The target is the ribonucleases P/MRP subunit Pop8-like domain-containing protein from Candida.

Target sequence: MNNYTNYYLFEQSFPDPSIHQDETKLLEYDNNIDIDMITWKSIILLSLNKLYGLIGESSPFDLLTKIDSKTILIRIHKDDFFKFNNSLMSWTFNLNMYYPIDVGCYVKVINLGEFVGLSI

Starting minibinder: SFEEFVESTIQEMAQEEGMSDQELEGLIQSLLQAAQGPDERNFIQFLRKILAEAENAGDEEEEERARRIARKALKVLLRRILRKIRRKRNQ

Structure prediction before any mutation:
């Protein structure tokens, strides 16, 4: 029997475009940008490293599935949630690091809750 | 059944978001089309797996927890679709 509690962390990665963004560019973002698993891993690792250094970057997490082109479901140990949430919430970046689009963005964290899964 | 889970989730969100009948019809059509995409298919399969594994464990408390988590995750996808529908209407 598994006694560990796991968070299902649902990450949503989007800037607020209404103040500083070109509407045409936002349509391009909505329609043409597909954030892949490797890019999600890079974003998460860089945010952890930025706030907590190499020790933070060593924190385990599972990329479970993408929900759509801009959203991914992640599993994190219950005790590490605060570390991941702080890291992601504190870091804004330009998506041009990964794709040919000049868009400021951040990762929004949605807490789904704890689940004692058997084999997810 | 999973279909009942999806239907009840849509109805719950429609009530929460004050959706019109036109918005609800648009959401359902958009969801059906989106479910043919590779990411959304994988997500749907993941939801089925979570719910099935919780049911097989035989623990009703875990089954309720799994349904709650799955419903919350599905609502995120549904709300993104609704936001796109509402954004098009404002143009």
């Amino acid at each position: 029997m598994n006694n560990y509690t796991n968070y299902y962390l649902f990450e949503q990665s989007f800037p607020d475009p209404s103040i500083h963004q070109d509407e045409t560019k936002l349509l391009e973002y909505d329609n043409n940008i597909d954030i892949d698993m490797i890019t999600w891993k890079s974003i998460i690792l860089l945010s952890l490293n930025k706030l907590y250094g190499l020790i933070g970057e060593s924190s385990p997490f599972d990329l479970l599935t993408k929900i759509d082109s801009k959203t991914i479901l992640i599993r994190i140990h219950k005790d590490d949630f605060f570390k991941f949430n702080n890291s992601l919430m504190s870091w804004t970046f330009n998506l041009n690091m990964y794709y040919p689009i000049d868009v400021g963005c951040y990762v929004k964290v949605i807490n789904l809750g704890e689940f004692v899964g058997l084999s997810i | 059944s999973f279909e009942e889970f999806v239907e009840s989730t849509i109805q719950e969100m429609a009530q929460e978001e004050g959706m019109s009948d036109q918005e609800l019809e648009g959401l359902i059509q958009s969801l059906l089309q989106a479910a043919q995409g590779p990411d959304e298919r994988n997500f749907i399969q993941f939801l089925r797996k979570i719910l099935a594994e919780a049911e097989n464990a035989g623990d009703e408390e875990e089954e309720e927890r799994a349904r709650r988590i799955a419903r919350k995750a599905l609502k995120v996808l549904l709300r993104r679709i609704l936001r796109k529908i509402r954004r098009k209407r404002n143009q």

Nothing here is measured in a laboratory: every structure is predicted, and every outcome is judged from the modelled interface.

## Round 1

Suppose the binder takes alanine 54 to phenylalanine, isoleucine 69 to tryptophan, valine 76 to phenylalanine and arginine 87 to methionine. What happens to binding?

Prediction: Binding stays about the same. Phe54 reaches target Gly117, Trp69 shifts toward target Tyr7 and Leu73, and Phe76 spreads across the target's strands. Losses, including Arg87's salt bridge to target Asp30, may offset this packing. The starting design remains the template, the best design so far.

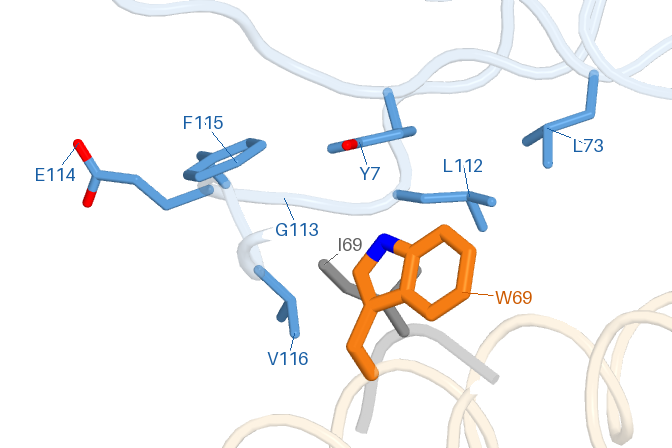
Isoleucine 69 to tryptophan, with the old side chain gray, the new one orange, and target residues including Tyr7 and Leu112 blue. In every panel, a dashed line is a polar contact in that particular model; the description keeps to bonds found in a majority of the models.

## Round 2

Should a binder with alanine 57 to methionine and arginine 80 to lysine bind worse than the template?

Prediction: No, it should bind better. Met57 finds hydrophobic partners in target Phe115 and Val116, where alanine has no stable contact. Lys80 keeps the salt bridge to target Asp68 and adds a hydrogen bond to target Thr71. Either could be responsible, and both enter the template.

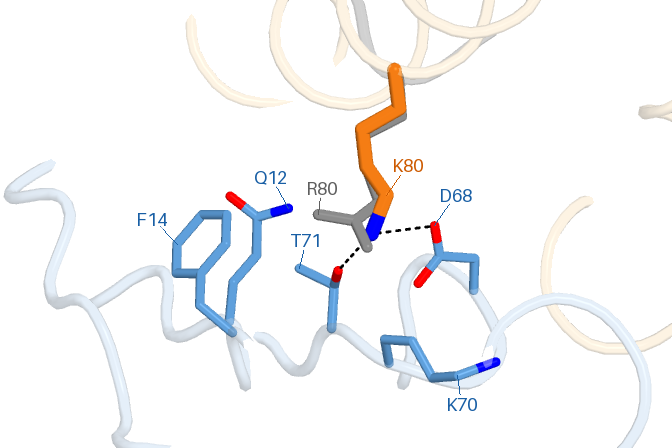
Arginine 80 to lysine, beside target Asp68 and Thr71.

## Round 3

Is aspartate 39 to lysine, with arginine 65 to glutamate, neutral for binding?

Prediction: No, it is highly detrimental. Lys39 gains a salt bridge to target Asp34 but turns attraction to target Lys66 into a like-charge encounter. That reversal is the likelier cause, since position 65 only grazes the target either way.

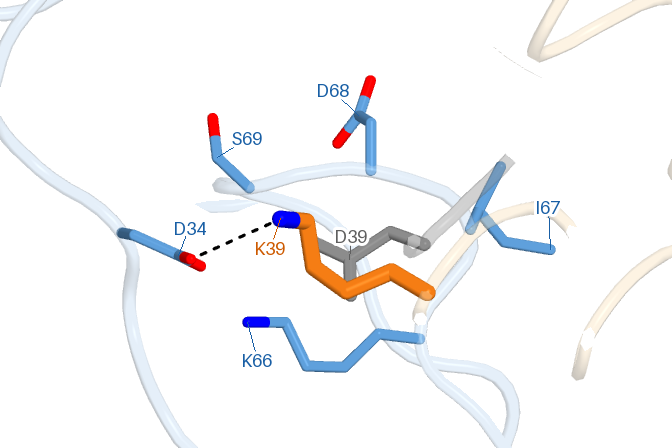
Aspartate 39 to lysine, near target Asp34 and Lys66.

## Round 4

How do glutamate 40 to lysine, isoleucine 50 to valine, glutamate 62 to aspartate and isoleucine 69 to valine alter recognition of the target?

Prediction: Recognition worsens. Val50 withdraws from target Phe115 and Leu118, Asp62 from target Val116, and Val69 trades target Phe115 for Tyr7. Lys40 finds no lasting partner. The shorter side chains probably leave this hydrophobic patch underfilled.

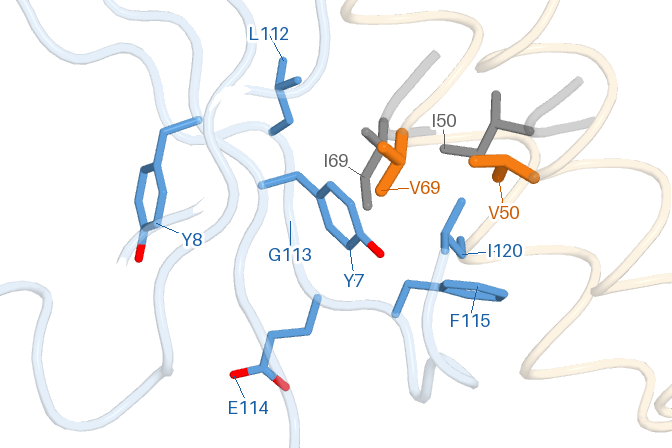
Isoleucines 50 and 69 to valine, with target Tyr7, Leu112 and Phe115.

## Round 5

What happens to binding with aspartate 39 to phenylalanine, glutamate 62 to tyrosine, isoleucine 69 to asparagine and arginine 87 to tryptophan?

Prediction: Binding decreases sharply. The salt bridges to target Lys66 and Asp30 disappear, and polar Asn69 lies against nonpolar target Leu112 and Phe115. New hydrogen bonds from Tyr62 and Asn69 to the target backbone apparently cannot compensate.

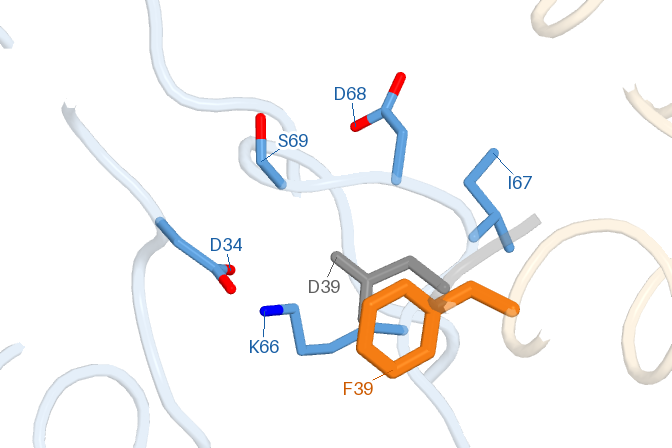
Aspartate 39 to phenylalanine, beside target Lys66 and Ile67.

## Round 6

Should the phenylalanine 46 to tyrosine variant bind worse than the template?

Prediction: No, about the same. Both rings reach from binder helix 3 to target Leu64, Thr65, Leu73, Leu118 and Ile120, so the added hydroxyl seems tolerated without contributing much. The template keeps phenylalanine.

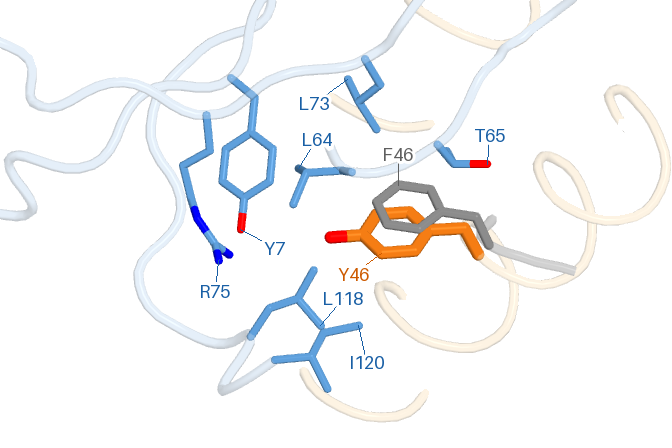
Phenylalanine 46 to tyrosine, among target Leu64, Leu73 and Ile120.

## Round 7

Are isoleucine 69 to asparagine, alanine 73 to asparagine, leucine 77 to valine and glutamine 91 to methionine together neutral?

Prediction: No, they are severely detrimental. The binder cannot be placed reliably, so its new contacts are unknown. In the template, Ile69 rests against target Leu112 and Phe115, and Ala73 brushes the same leucine. Making this face of helix 4 polar is a plausible cause.

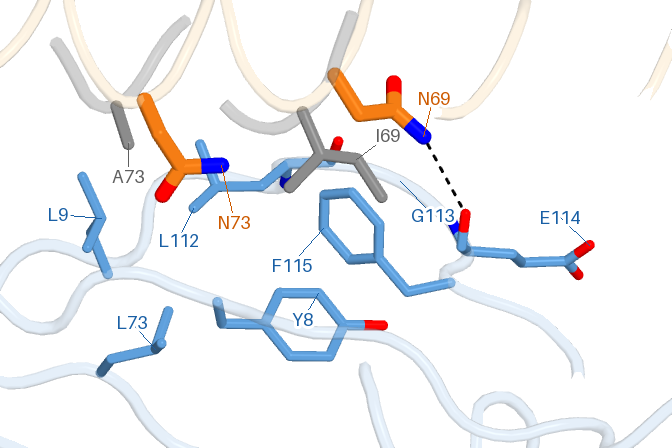
Isoleucine 69 and alanine 73 to asparagine, near target Leu112 and Phe115.

## Round 8

How does methionine 13 to valine alter recognition?

Prediction: Recognition is essentially unchanged. Neither side chain engages the target from helix 1. Binder Lys80 loses its hydrogen bond to target Thr71, suggesting that bond is dispensable. The template stands.

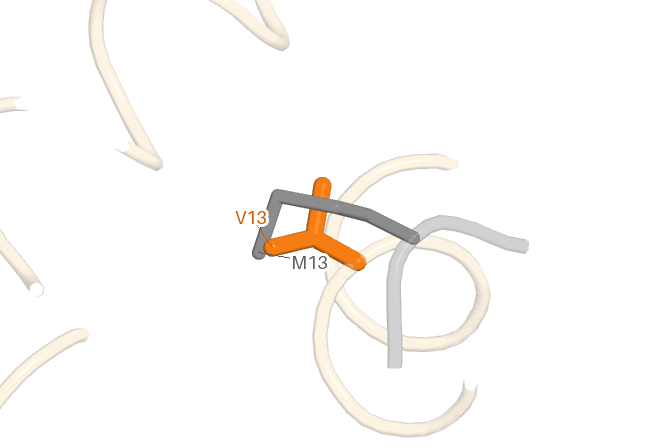
Methionine 13 to valine, with no target residue near enough to draw.

## Round 9

Suppose we introduce lysine 72 to tyrosine and arginine 87 to asparagine. What happens to binding?

Prediction: Binding falls steeply, and no dependable binding geometry emerges. In the template, Lys72 lies against target Leu112 and Arg87 pairs with target Asp30. Round 1 loses that pair without net harm, which casts suspicion on Tyr72, but neither mutation is tested alone.

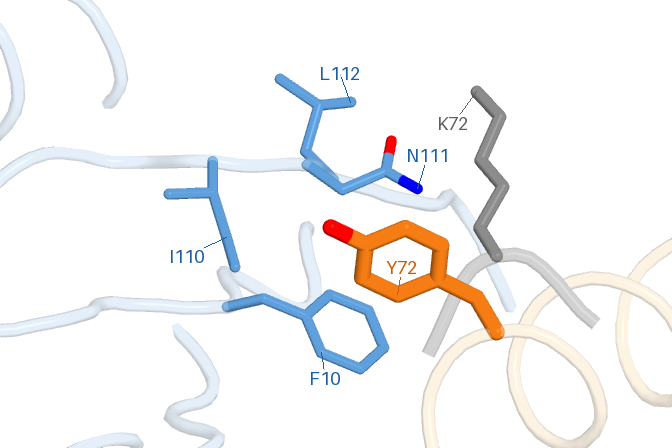
Lysine 72 to tyrosine, near target Asn111 and Leu112.

## Round 10

Should a variant with phenylalanine 46 to tyrosine, isoleucine 50 to methionine, glutamate 62 to proline and arginine 65 to glutamine bind worse than the template?

Prediction: No, it should bind better. Where arginine only skims the surface, Gln65 packs against target Phe115 and hydrogen-bonds to the backbone of target Val116, a good use of a neutral amide. Tyr46 keeps most of the ring's contacts, Met50 holds target Leu118, and Pro62 loosens contact with target Val116. Gln65 may explain the gain, though it is not isolated. All four join the template.

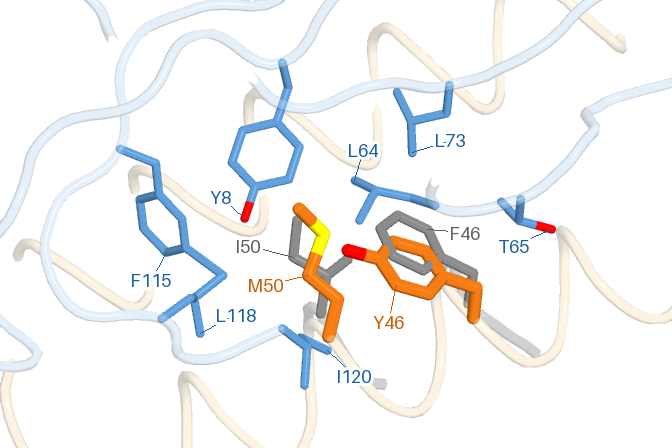
Phenylalanine 46 to tyrosine and isoleucine 50 to methionine, with target Leu73, Leu118 and Ile120.

## Round 11

Is glutamate 40 to alanine neutral for binding?

Prediction: No, it is beneficial. Glu40 brushes target Ile67 and Asp68, and Ala40 only the isoleucine. No new contact explains the gain, although removing a negative charge near target Asp68 may ease repulsion. The template adopts Ala40.

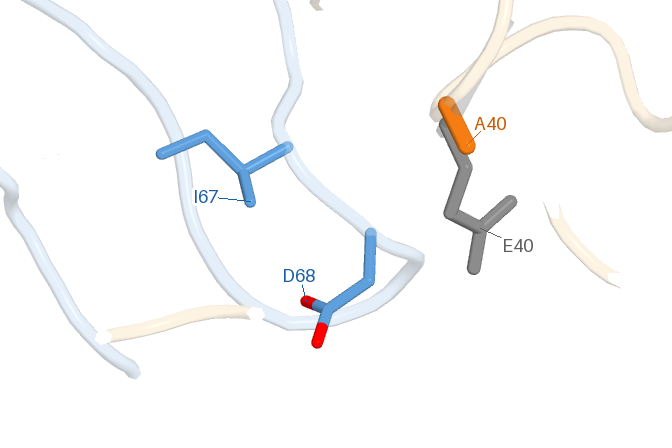
Glutamate 40 to alanine, beside target Ile67 and Asp68.

## Round 12

How does aspartate 39 to glutamate alter recognition?

Prediction: Recognition worsens greatly. Glu39 keeps the salt bridge to target Lys66 and adds a hydrogen bond to the backbone of target Ser69, losing only its packing against the lysine. These contacts hardly explain so large a drop, but side-chain length seems to matter even with the charge preserved.

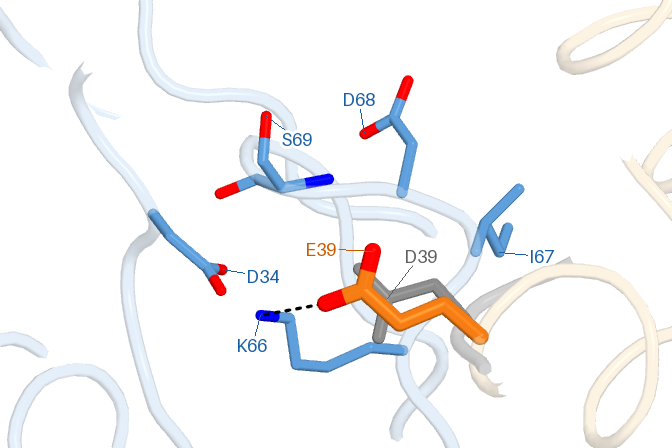
Aspartate 39 to glutamate, near target Lys66 and Ser69.

## Round 13

What happens to binding with aspartate 39 to arginine, isoleucine 44 to methionine, tyrosine 46 to phenylalanine and lysine 49 to arginine?

Prediction: Binding drops heavily. Like lysine before it, Arg39 pairs with target Asp34 but brings positive charge beside target Lys66. Met44 and Arg49 make no lasting contact, and Phe46 keeps most of the ring's packing, so losing Asp39 is the likeliest cause.

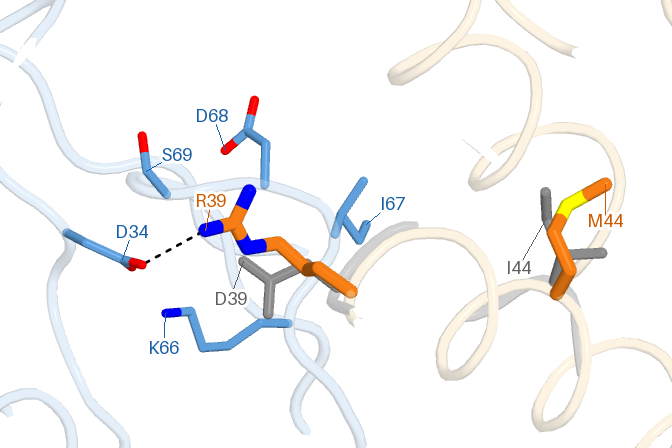
Aspartate 39 to arginine and isoleucine 44 to methionine, with target Asp34 and Lys66.

## Round 14

Should a variant with phenylalanine 43 to arginine, glutamate 53 to methionine, alanine 54 to methionine and valine 76 to tryptophan bind worse than the template?

Prediction: Yes, far worse, with the complex too uncertain to show new contacts. The template's Phe43 covers target Thr65 and Ile67, Glu53 hydrogen-bonds to target Ser119, and Val76 meets target Leu9. A buried charge, lost hydrogen bonds or crowding could each contribute.

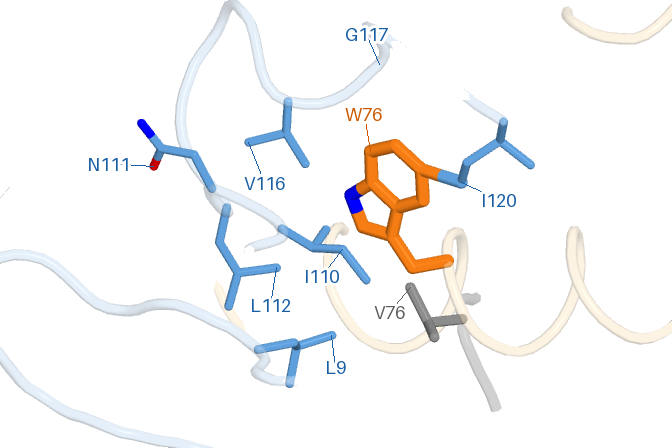
Valine 76 to tryptophan, near target Leu9 and Ile110.

## Round 15

Is lysine 49 to methionine neutral for binding?

Prediction: Yes, roughly neutral. Both side chains merely graze target Ile120, so the charge here appears unimportant. The template keeps lysine.

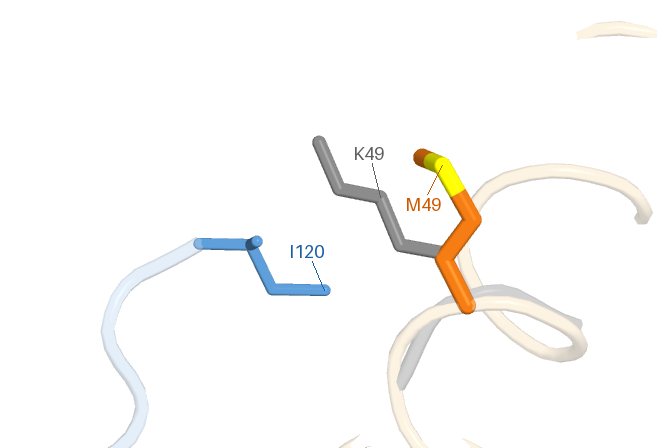
Lysine 49 to methionine, beside target Ile120.

## Round 16

How does methionine 13 to valine alter recognition by the current template?

Prediction: Recognition is again about the same. Position 13 stays off the interface. Elsewhere, binder Lys72 gains a hydrogen bond to the backbone of target Asn111, while binder Glu53 loses its packing against target Ile120. The mutation is not kept.

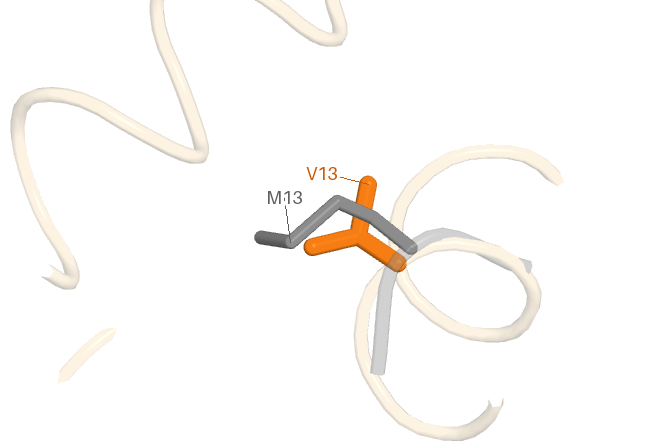
Methionine 13 to valine, with no target residue in drawing range.

## The design and its interface

The best design comes from round 11 and is predicted to bind far better than the start. It carries Met57 and Lys80 from round 2, Tyr46, Met50, Pro62 and Gln65 from round 10, and Ala40 from round 11.

Final sequence: SFEEFVESTIQEMAQEEGMSDQELEGLIQSLLQAAQGPDARNFIQYLRKMLAEAENMGDEEPEEQARRIARKALKVLLRKILRKIRRKRNQ

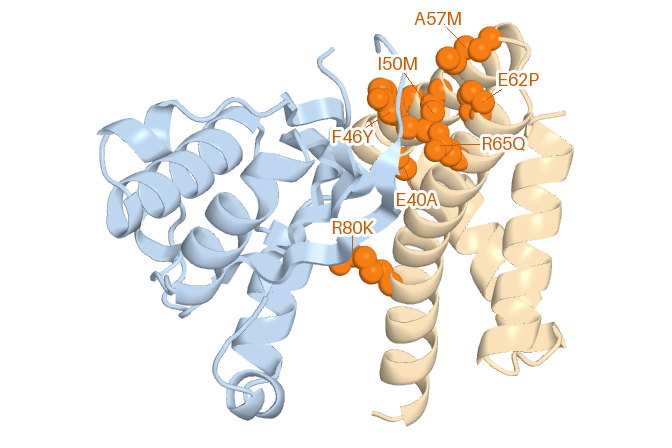
The final complex, with the target pale blue, the binder pale orange and the mutated side chains as orange spheres.

The predictions favor a largely hydrophobic face on binder helices 3 and 4. Aromatic rings at 43 and 46 cover target Thr65, Ile67 and Leu73, while sizeable nonpolar residues at 50 and 69 meet target Tyr7, Leu112, Phe115 and Leu118. Uncharged binder residues at 62, 65 and 66 surround target Phe115, and binder Lys72 and Val76 rest on target Leu112 and Leu9, respectively.

Among polar contacts, the clearest predicted preference is aspartate at 39, paired with target Lys66, where even glutamate fares much worse. Alanine is favored over glutamate at 40. The best design also pairs Glu53 with target Ser119, Lys80 with target Glu11 and Asp68, and Arg87 with target Asp30. The predictions argue against replacing Asp39 and, less firmly because the mutations come in groups, against asparagine at 69, shortening 50 and 69 to valine, tyrosine at 72, and giving up Phe43 or Glu53.